A helical minibinder against a DUF1569 protein

The target was a DUF1569 domain-containing protein from a Flavobacteriales bacterium, and the sequence used may be just one domain of it.

Target sequence: MYLDSNNIEKYLKRLDENSFPKWGTLNPSQMLFHCNTFIEVSLGRKKMSFITRIFSRLFFRYLFLKYLNYIDFNINKFKRNSATLPIFKIFPKAIDLDNEKKRLIKIYKKVEEINTDNVIHQMYGQISSLELKKLVRFHTSYHFNQFGLFS

Its site was a largely helical stretch rich in aromatic and aliphatic side chains, dotted with basic residues and flanked by a loop. The binder was a 90-residue, three-helix miniprotein.

Starting design: DDADELEKLEEILEKKAEKEKNEKIKNYIKKMLKALRKMKKLHKEAKKLGDKDEKKFAKYIEKGWKVYQEVLDLNEEVEELEEEEDDDDD

In silico complex, binder last:
Amino acid sequence: MYLDSNNIEKYLKRLDENSFPKWGTLNPSQMLFHCNTFIEVSLGRKKMSFITRIFSRLFFRYLFLKYLNYIDFNINKFKRNSATLPIFKIFPKAIDLDNEKKRLIKIYKKVEEINTDNVIHQMYGQISSLELKKLVRFHTSYHFNQFGLFS
Amino acid sequence: DDADELEKLEEILEKKAEKEKNEKIKNYIKKMLKALRKMKKLHKEAKKLGDKDEKKFAKYIEKGWKVYQEVLDLNEEVEELEEEEDDDDD
Repeated sequence: MYLDSNNIEKYLKRLDENSFPKWGTLNPSQMLFHCNTFIEVSLGRKKMSFITRIFSRLFFRYLFLKYLNYIDFNINKFKRNSATLPIFKIFPKAIDLDNEKKRLIKIYKKVEEINTDNVIHQMYGQISSLELKKLVRFHTSYHFNQFGLFS
Repeated sequence: DDADELEKLEEILEKKAEKEKNEKIKNYIKKMLKALRKMKKLHKEAKKLGDKDEKKFAKYIEKGWKVYQEVLDLNEEVEELEEEEDDDDD
């Protein structure tokens, strides 16, 4: 399935407080907060220190992105237990599921509307806007699949 | 080039450790240097592998992720300690 701003709301309607992940320990609100946080970091809304940005680039740009290109950004080829990224497991005590749905719908569309040739990503360094869109789609689609939203 | 960026970060951390007078901060920076060397090894092994073995590449990703998480934790400790000491000084 190709997740875009035209169909994302349809899939989000399948998610409620009682939804259960196929693997891992995230609840539905945490999953959406995590997806929103990843996109906010990708858009530069959270700042990282110089050392942290360089180490992020060394892992994400030169190791992880190479792997993603190897599997053609295919979430079905990505091994589920191998990519639990605990860096984004710090959550507020209370998360409003519906608010996170609205946030994701809005911010996902903003990513699709980026029309520059290149962007500076705090974790990946300089990448094309197409690569940014692929990364956001991959990450969001992985977690939607985690909750069976595409079935 | 990933080799050039690894060398630059290693040099920055080595200089920071040499100049650091606080032994706790110095020790955290040395641990970050050890983590950097682990990442350097992972880059070499992943480069040799290329795209020939998905399971082995995925294991390098898992190891790289753990090293990355370790560095984030260590850098946060360093930053906290520097804030406590560094009201007016470096």

At the start, the binder's first helix lay against the target's Phe50, Ile54, Phe55, Leu58 and Tyr62, and its second met Phe55, Leu58, Phe59 and Tyr62. Its third ran along the site from the target's Tyr70 to Ser49. Each mutant was made from the running best and compared with it. All structures and outcomes here came from computation, and none was measured in an experiment.

The first mutant, Y60Q/I61F, was predicted to diminish binding. Ile61, in the binder's third helix, had nestled against the target's Leu63, Phe64 and Tyr67. Phenylalanine reached Phe59 but gave up Leu63, and nearby binder residues 54 and 58 lost their hold on Tyr70 and Tyr67. The ring may have been too bulky, although Gln60 also gave up a faint contact with the target's Leu63 and could share the blame.

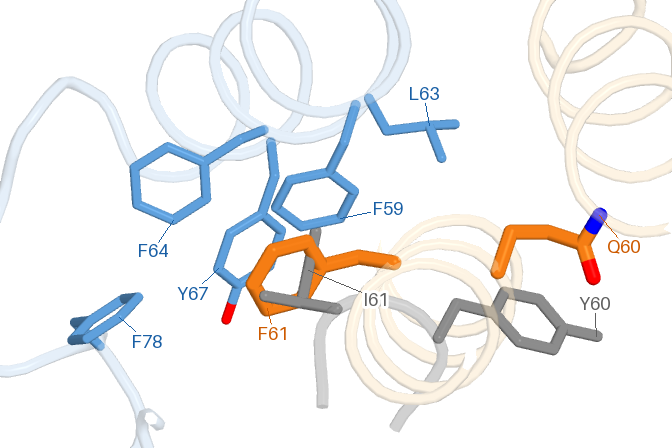
Y60Q/I61F near the target's Phe59, Leu63, Phe64 and Tyr67, with old side chains in gray, new ones in orange and target residues in blue. Dashes in these pictures mark polar contacts in a single prediction; a bond that most other predictions lack is treated as absent in the text.

E5G/E54K was predicted to be tolerated. Glycine removed the first helix's salt bridge to the target's Arg57 and its contact with Tyr62. In the third helix, lysine leaned on the target's Tyr70 as glutamate had, and added a hydrogen bond to its backbone. Either the salt bridge mattered little or the new bond made up for it.

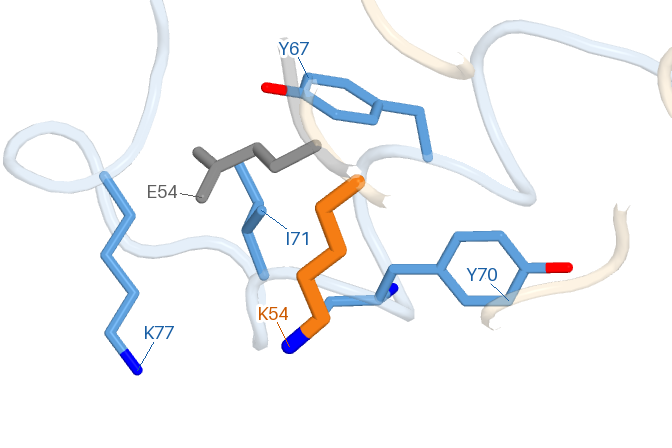
E54K beside the target's Tyr67 and Tyr70.

L9F/Y68R was also predicted to be harmless. Leu9, in the first helix, had touched the target's Ile54 and Phe55, and phenylalanine extended this to Phe50 and Ile51. In the third helix, Arg68 reproduced the tyrosine's contacts with the target's Phe55, Phe59 and Phe60, along with its hydrogen bond to Ser56. Arginine's long stem and polar tip can evidently imitate tyrosine here.

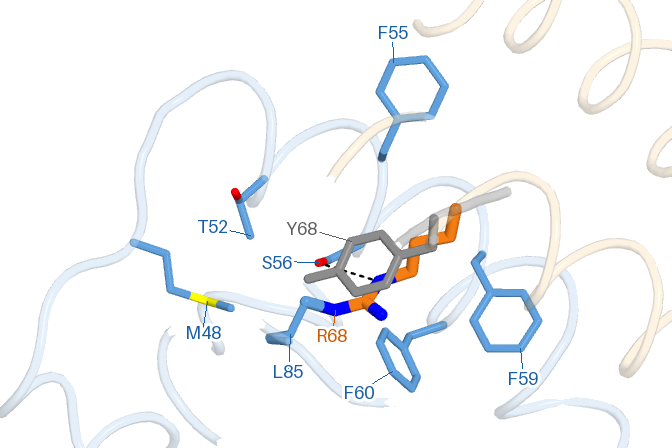
Y68R among the target's Phe55, Ser56, Phe59 and Phe60.

D53Y/G64F brought a large predicted loss. The binder's loop residue Asp53 had only brushed the target's Tyr70, while Gly64 in the third helix sat just off Phe59 and Leu63. The mutant could not be placed on the target with any confidence, so its contacts are unknown. Plausibly, glycine left room for the target's side chains and a ring filled it, but the two swaps were never separated.

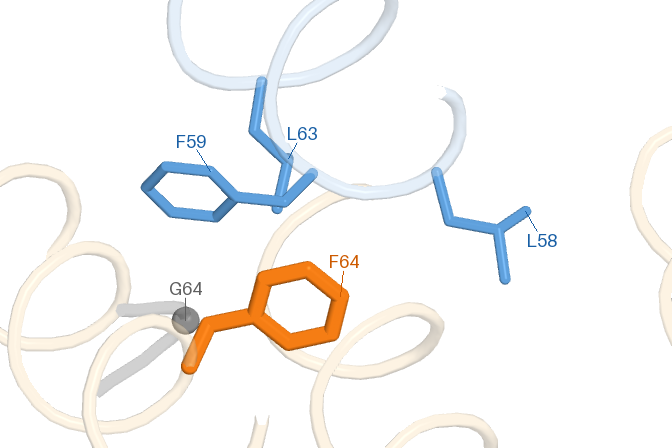
G64F near the target's Leu58, Phe59 and Leu63.

L36M/L42A, both in the second helix, was predicted to be harmful. Methionine kept the leucine's contact with the target's Phe55, whereas alanine lost a marginal one with Leu63. The binder's Ile12 also came away from the target's Phe50. These small changes hardly explain the result, though the leucines may have helped brace the binder's own helices.

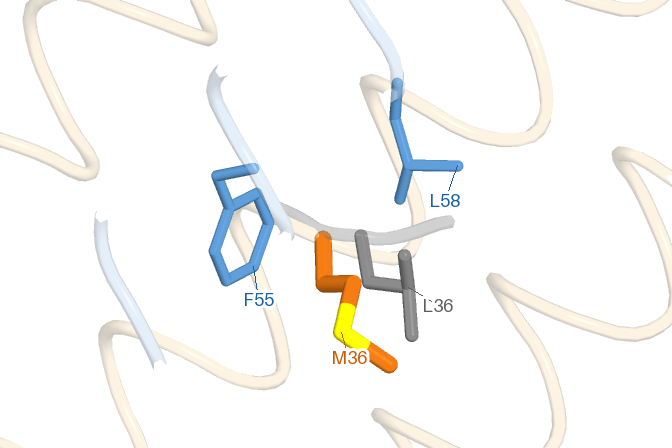
L36M with the target's Phe55 and Leu58.

For E5Q/H43W, the prediction was again a loss. Gln5 traded the salt bridge to the target's Arg57 for a hydrogen bond to Tyr62. In the second helix, His43 had touched the target's Leu58 and Tyr62 and bonded to the Leu58 backbone, whereas tryptophan engaged only Tyr62 and bonded to that backbone instead. Since an earlier mutant had tolerated losing the salt bridge, the larger ring was the likelier culprit.

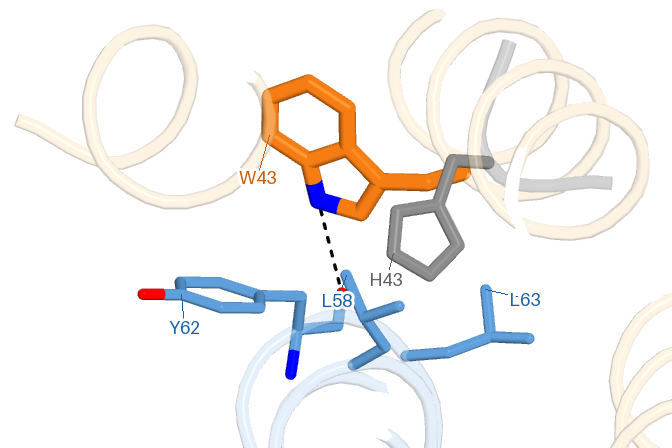
H43W against the target's Leu58, Tyr62 and Leu63.

E54Q/I61V was predicted to boost binding. Gln54 rested on the target's Tyr70 just as glutamate had, without the charge. Valine, one carbon shorter than isoleucine, kept the target's Leu63, Phe64 and Tyr67 and added Phe59. A compact side chain perhaps let the helix settle more snugly, which would fit the predicted loss with phenylalanine there. Both swaps were carried forward as the new running best.

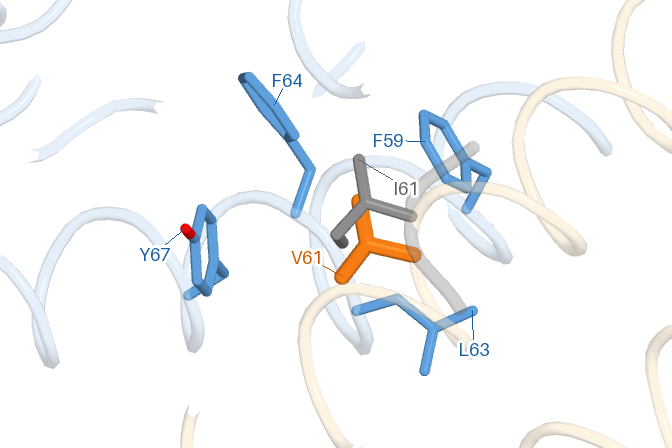
I61V among the target's Phe59, Leu63, Phe64 and Tyr67.

W65I/Q69E was predicted to be damaging. In the running best, the third helix's Trp65 spanned the target's Phe59 and, farther along the chain, Thr84 and Pro86, with Gln69 also against Pro86. Isoleucine reached only Phe59 and Ala83, and glutamate merely grazed the target. The binder's His43 and Val61 lost contacts too. A broad ring probably bridges the target's helix and loop better than a short, branched side chain.

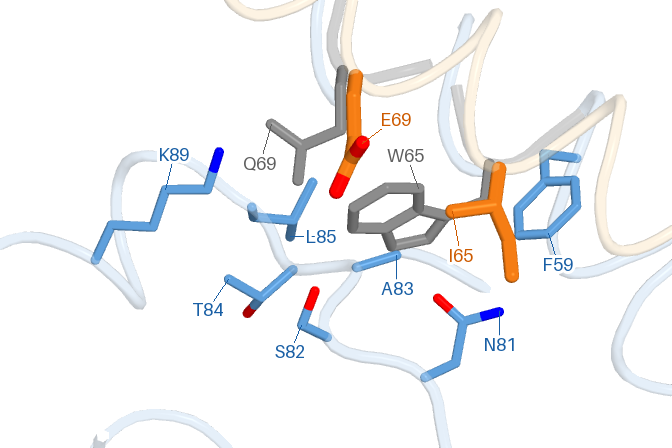
W65I/Q69E near the target's Phe59, Ala83, Thr84 and Lys89.

A35S/K55E made no real difference to predicted binding. Position 35, in the second helix, skimmed the target's Phe55 as either alanine or serine. The binder's position 55, in the third helix, made no lasting contact with either charge. Residues this peripheral seemed free to vary.

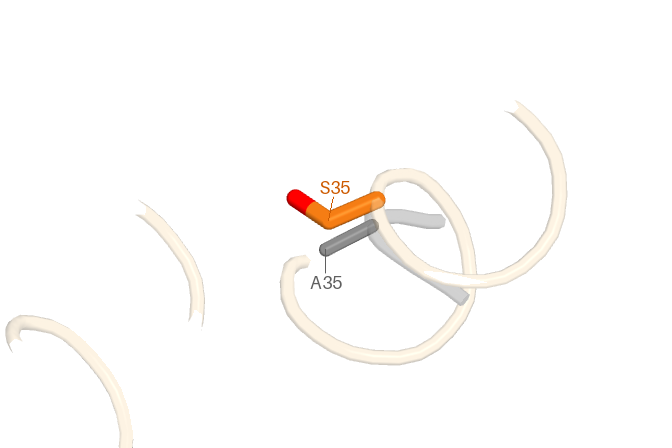
A35S, with no target residue close enough to be drawn.

L9Q/L72E was predicted to diminish binding sharply. Gln9 touched the target's Phe50 and Ile54 but let go of Phe55, and the binder's Ile12 lost Phe50. In the third helix, Glu72 kept only a trace of the leucine's contact with the target's Thr52. Burying a polar amide in so oily a patch is probably costly, whereas phenylalanine had been accepted there, but the new negative charge may have contributed.

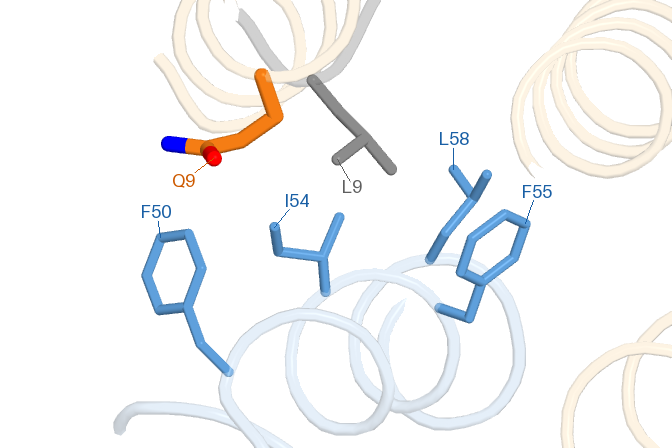
L9Q beside the target's Phe50, Ile54, Phe55 and Leu58.

Q69W/L72K was predicted to be tolerated. Tryptophan gave up the glutamine's contact with the target's Pro86 and only skirted Arg80 and Lys89. Lysine lost the target's Thr52 altogether, while the binder's Trp65 picked up Phe64. Neither Gln69 nor Leu72 looked essential, which pointed toward positions 65 and 9 as the main sources of the earlier predicted losses.

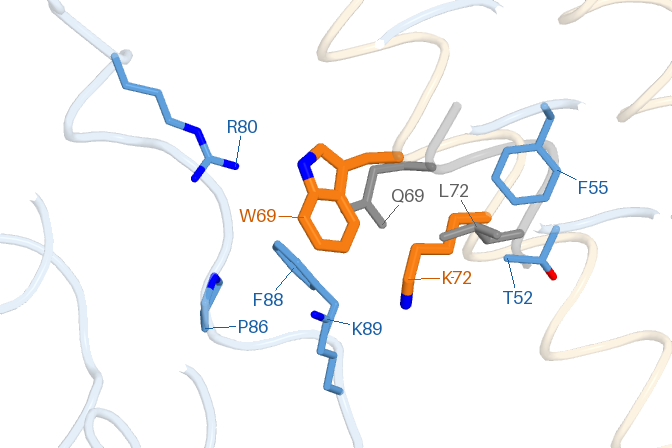
Q69W/L72K near the target's Thr52, Arg80, Pro86 and Lys89.

With L13A/L36S came a large predicted loss. Leu13, in the first helix, had been in only faint contact with the target's Ile51, and alanine made none. Ser36 abandoned the target's Phe55, as did the binder's Leu9, and new contacts elsewhere did not compensate. Shrinking both leucines probably stripped cover from Phe55 and may have loosened the binder's core as well.

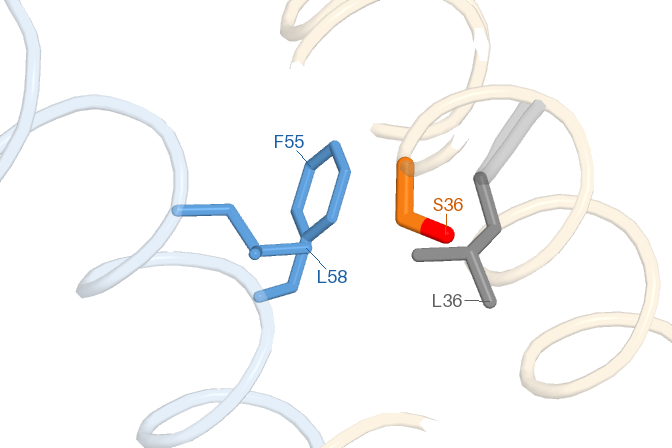
L36S with the target's Phe55 and Leu58.

D1M/N75M was predicted to be harmful. At the binder's N-terminus, methionine turned a glancing contact with the target's Tyr62 into a firm one. Met75, late in the third helix, likewise sat more closely on the target's Ile51 and Thr52 than asparagine had. The contacts do not explain this outcome, and they show that more hydrophobic contact need not make a better design.

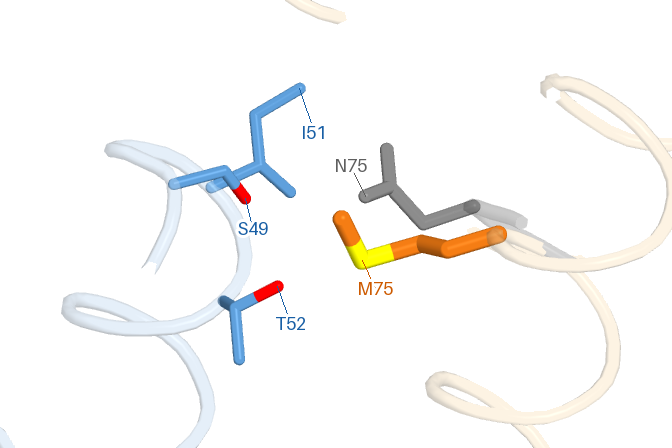
N75M near the target's Ser49, Ile51 and Thr52.

L6S/L72N left predicted binding about where it was. In the first helix, serine still met the target's Leu58, while Asn72 left Thr52 and just brushed Pro86. The binder's Asp2 and His43 lost Tyr62, and His43 lost its backbone hydrogen bond, but new contacts formed with the target's Ile51, Ile54 and Leu63. The interface appeared able to absorb small rearrangements.

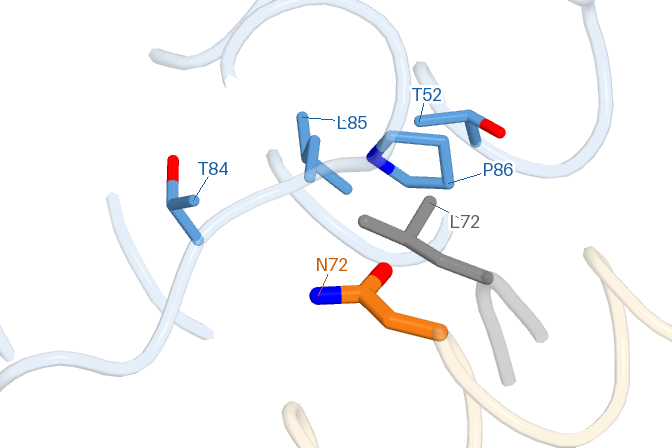
L72N with the target's Thr52, Thr84, Leu85 and Pro86.

L6Y/E79D was predicted to be harmless. Tyrosine lay against the target's Leu58, as leucine and serine had, so position 6 seemed indifferent to size. Asp79, far along the third helix, lost only a weak approach to the target's Ser49.

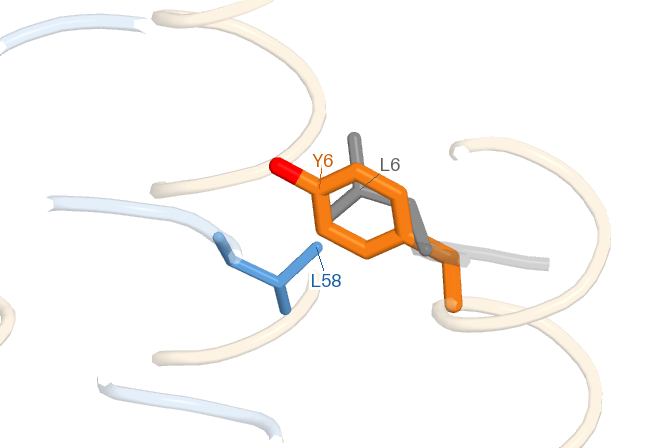
L6Y beside the target's Leu58.

F57H/V71A, both in the third helix, was predicted to be advantageous. Phe57 had lain against the target's Leu63, Lys66 and Tyr67. Histidine kept these, reached Tyr70 and hydrogen-bonded to the Leu63 backbone, something phenylalanine's ring cannot do. Ala71 still touched the target's Phe55, as valine had. The binder's Asp2 and Gly50 gained hydrogen bonds to Tyr62 and Lys66, while His43 let go of Leu58 and Leu63. The polar ring was an appealing explanation, but neither swap was tested alone. This mutant became the running best.

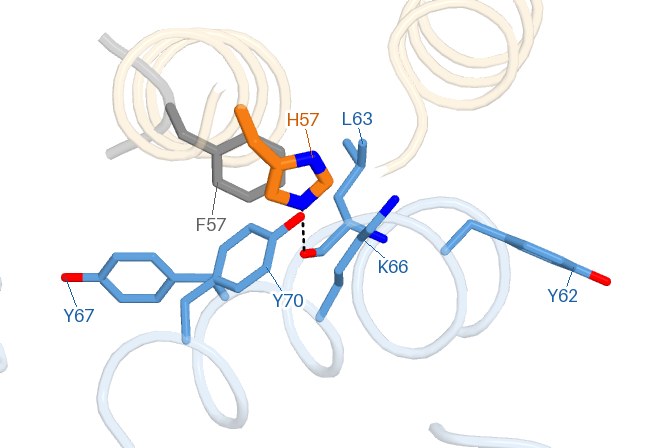
F57H among the target's Leu63, Lys66, Tyr67 and Tyr70.

Q54E/Y68Q was predicted to be tolerated. The restored glutamate still rested on the target's Tyr70, hinting that valine had driven the earlier predicted gain from E54Q/I61V. Gln68 kept only Phe59 from the tyrosine's broad footprint and lost the hydrogen bond to the target's Ser56. The binder's His43 regained Leu58 and Leu63, which may have compensated, but the contacts do not fully account for so mild a result.

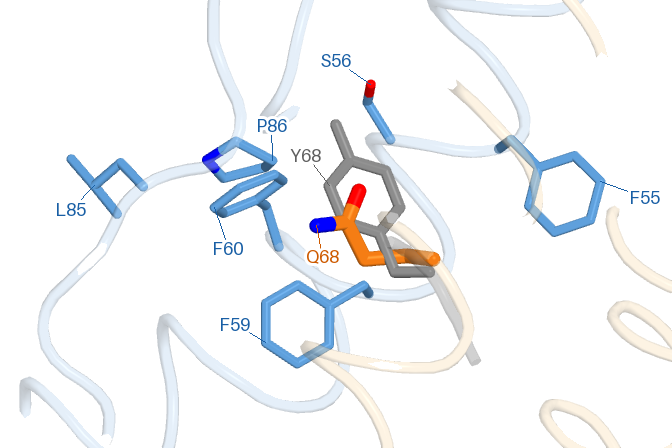
Y68Q near the target's Phe55, Ser56, Phe59 and Phe60.

G50D/A71L produced neither a predicted gain nor a loss. In the binder's loop, aspartate forfeited the glycine's backbone hydrogen bond to the target's Lys66. Leu71 touched the target's Phe55 as alanine had, although the binder's Leu36 lost that contact. Tolerance of leucine suggested that smallness at 71 was not crucial, favoring His57 as the source of the previous predicted gain.

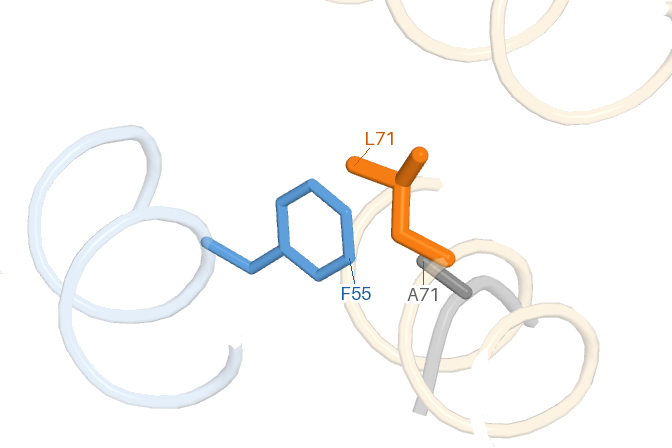
A71L against the target's Phe55.

The best design overall therefore carried E54Q/F57H/I61V/V71A, all in the third helix. It was predicted to bind far better than the start, and its interface was modelled with confidence.

Final design: DDADELEKLEEILEKKAEKEKNEKIKNYIKKMLKALRKMKKLHKEAKKLGDKDQKKHAKYVEKGWKVYQEALDLNEEVEELEEEEDDDDD

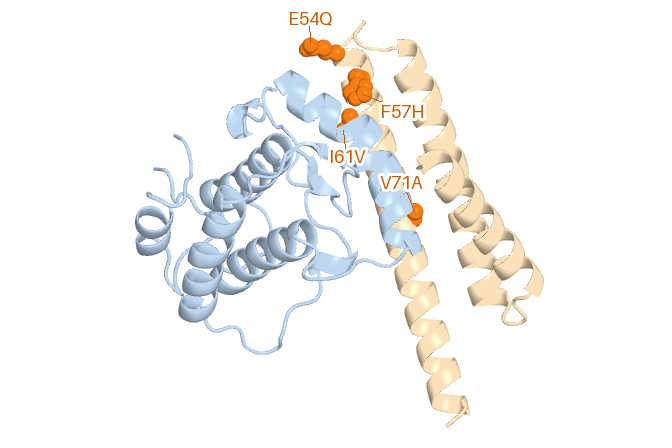
The whole final complex, with the target in pale blue, the binder in pale orange and side chains that differ from the start as orange spheres.

For this target, the predictions favored a binder that covers the hydrophobic strip from Phe50 to Tyr70 with well-fitted side chains. Around the target's Phe55, they favored a hydrophobic residue at binder position 9, either leucine or phenylalanine, and leucine at 36. Along the third helix, they favored histidine at 57 to bond with the target's Leu63 backbone, a compact valine at 61, glycine at 64, and tryptophan at 65 to link the target's Phe59 with its loop. Binder positions 6, 54, 68 and 71 accepted varied side chains, and 72 accepted lysine or asparagine.

The swaps to avoid were those found in mutants with predicted losses, above all large rings at binder positions 43, 61 and 64, polar residues at 9 and 36, and methionines added at 1 and 75. Trimming Leu13, Leu42 or Trp65 also looked risky. Because the swaps came in pairs, each of these preferences remains an inference.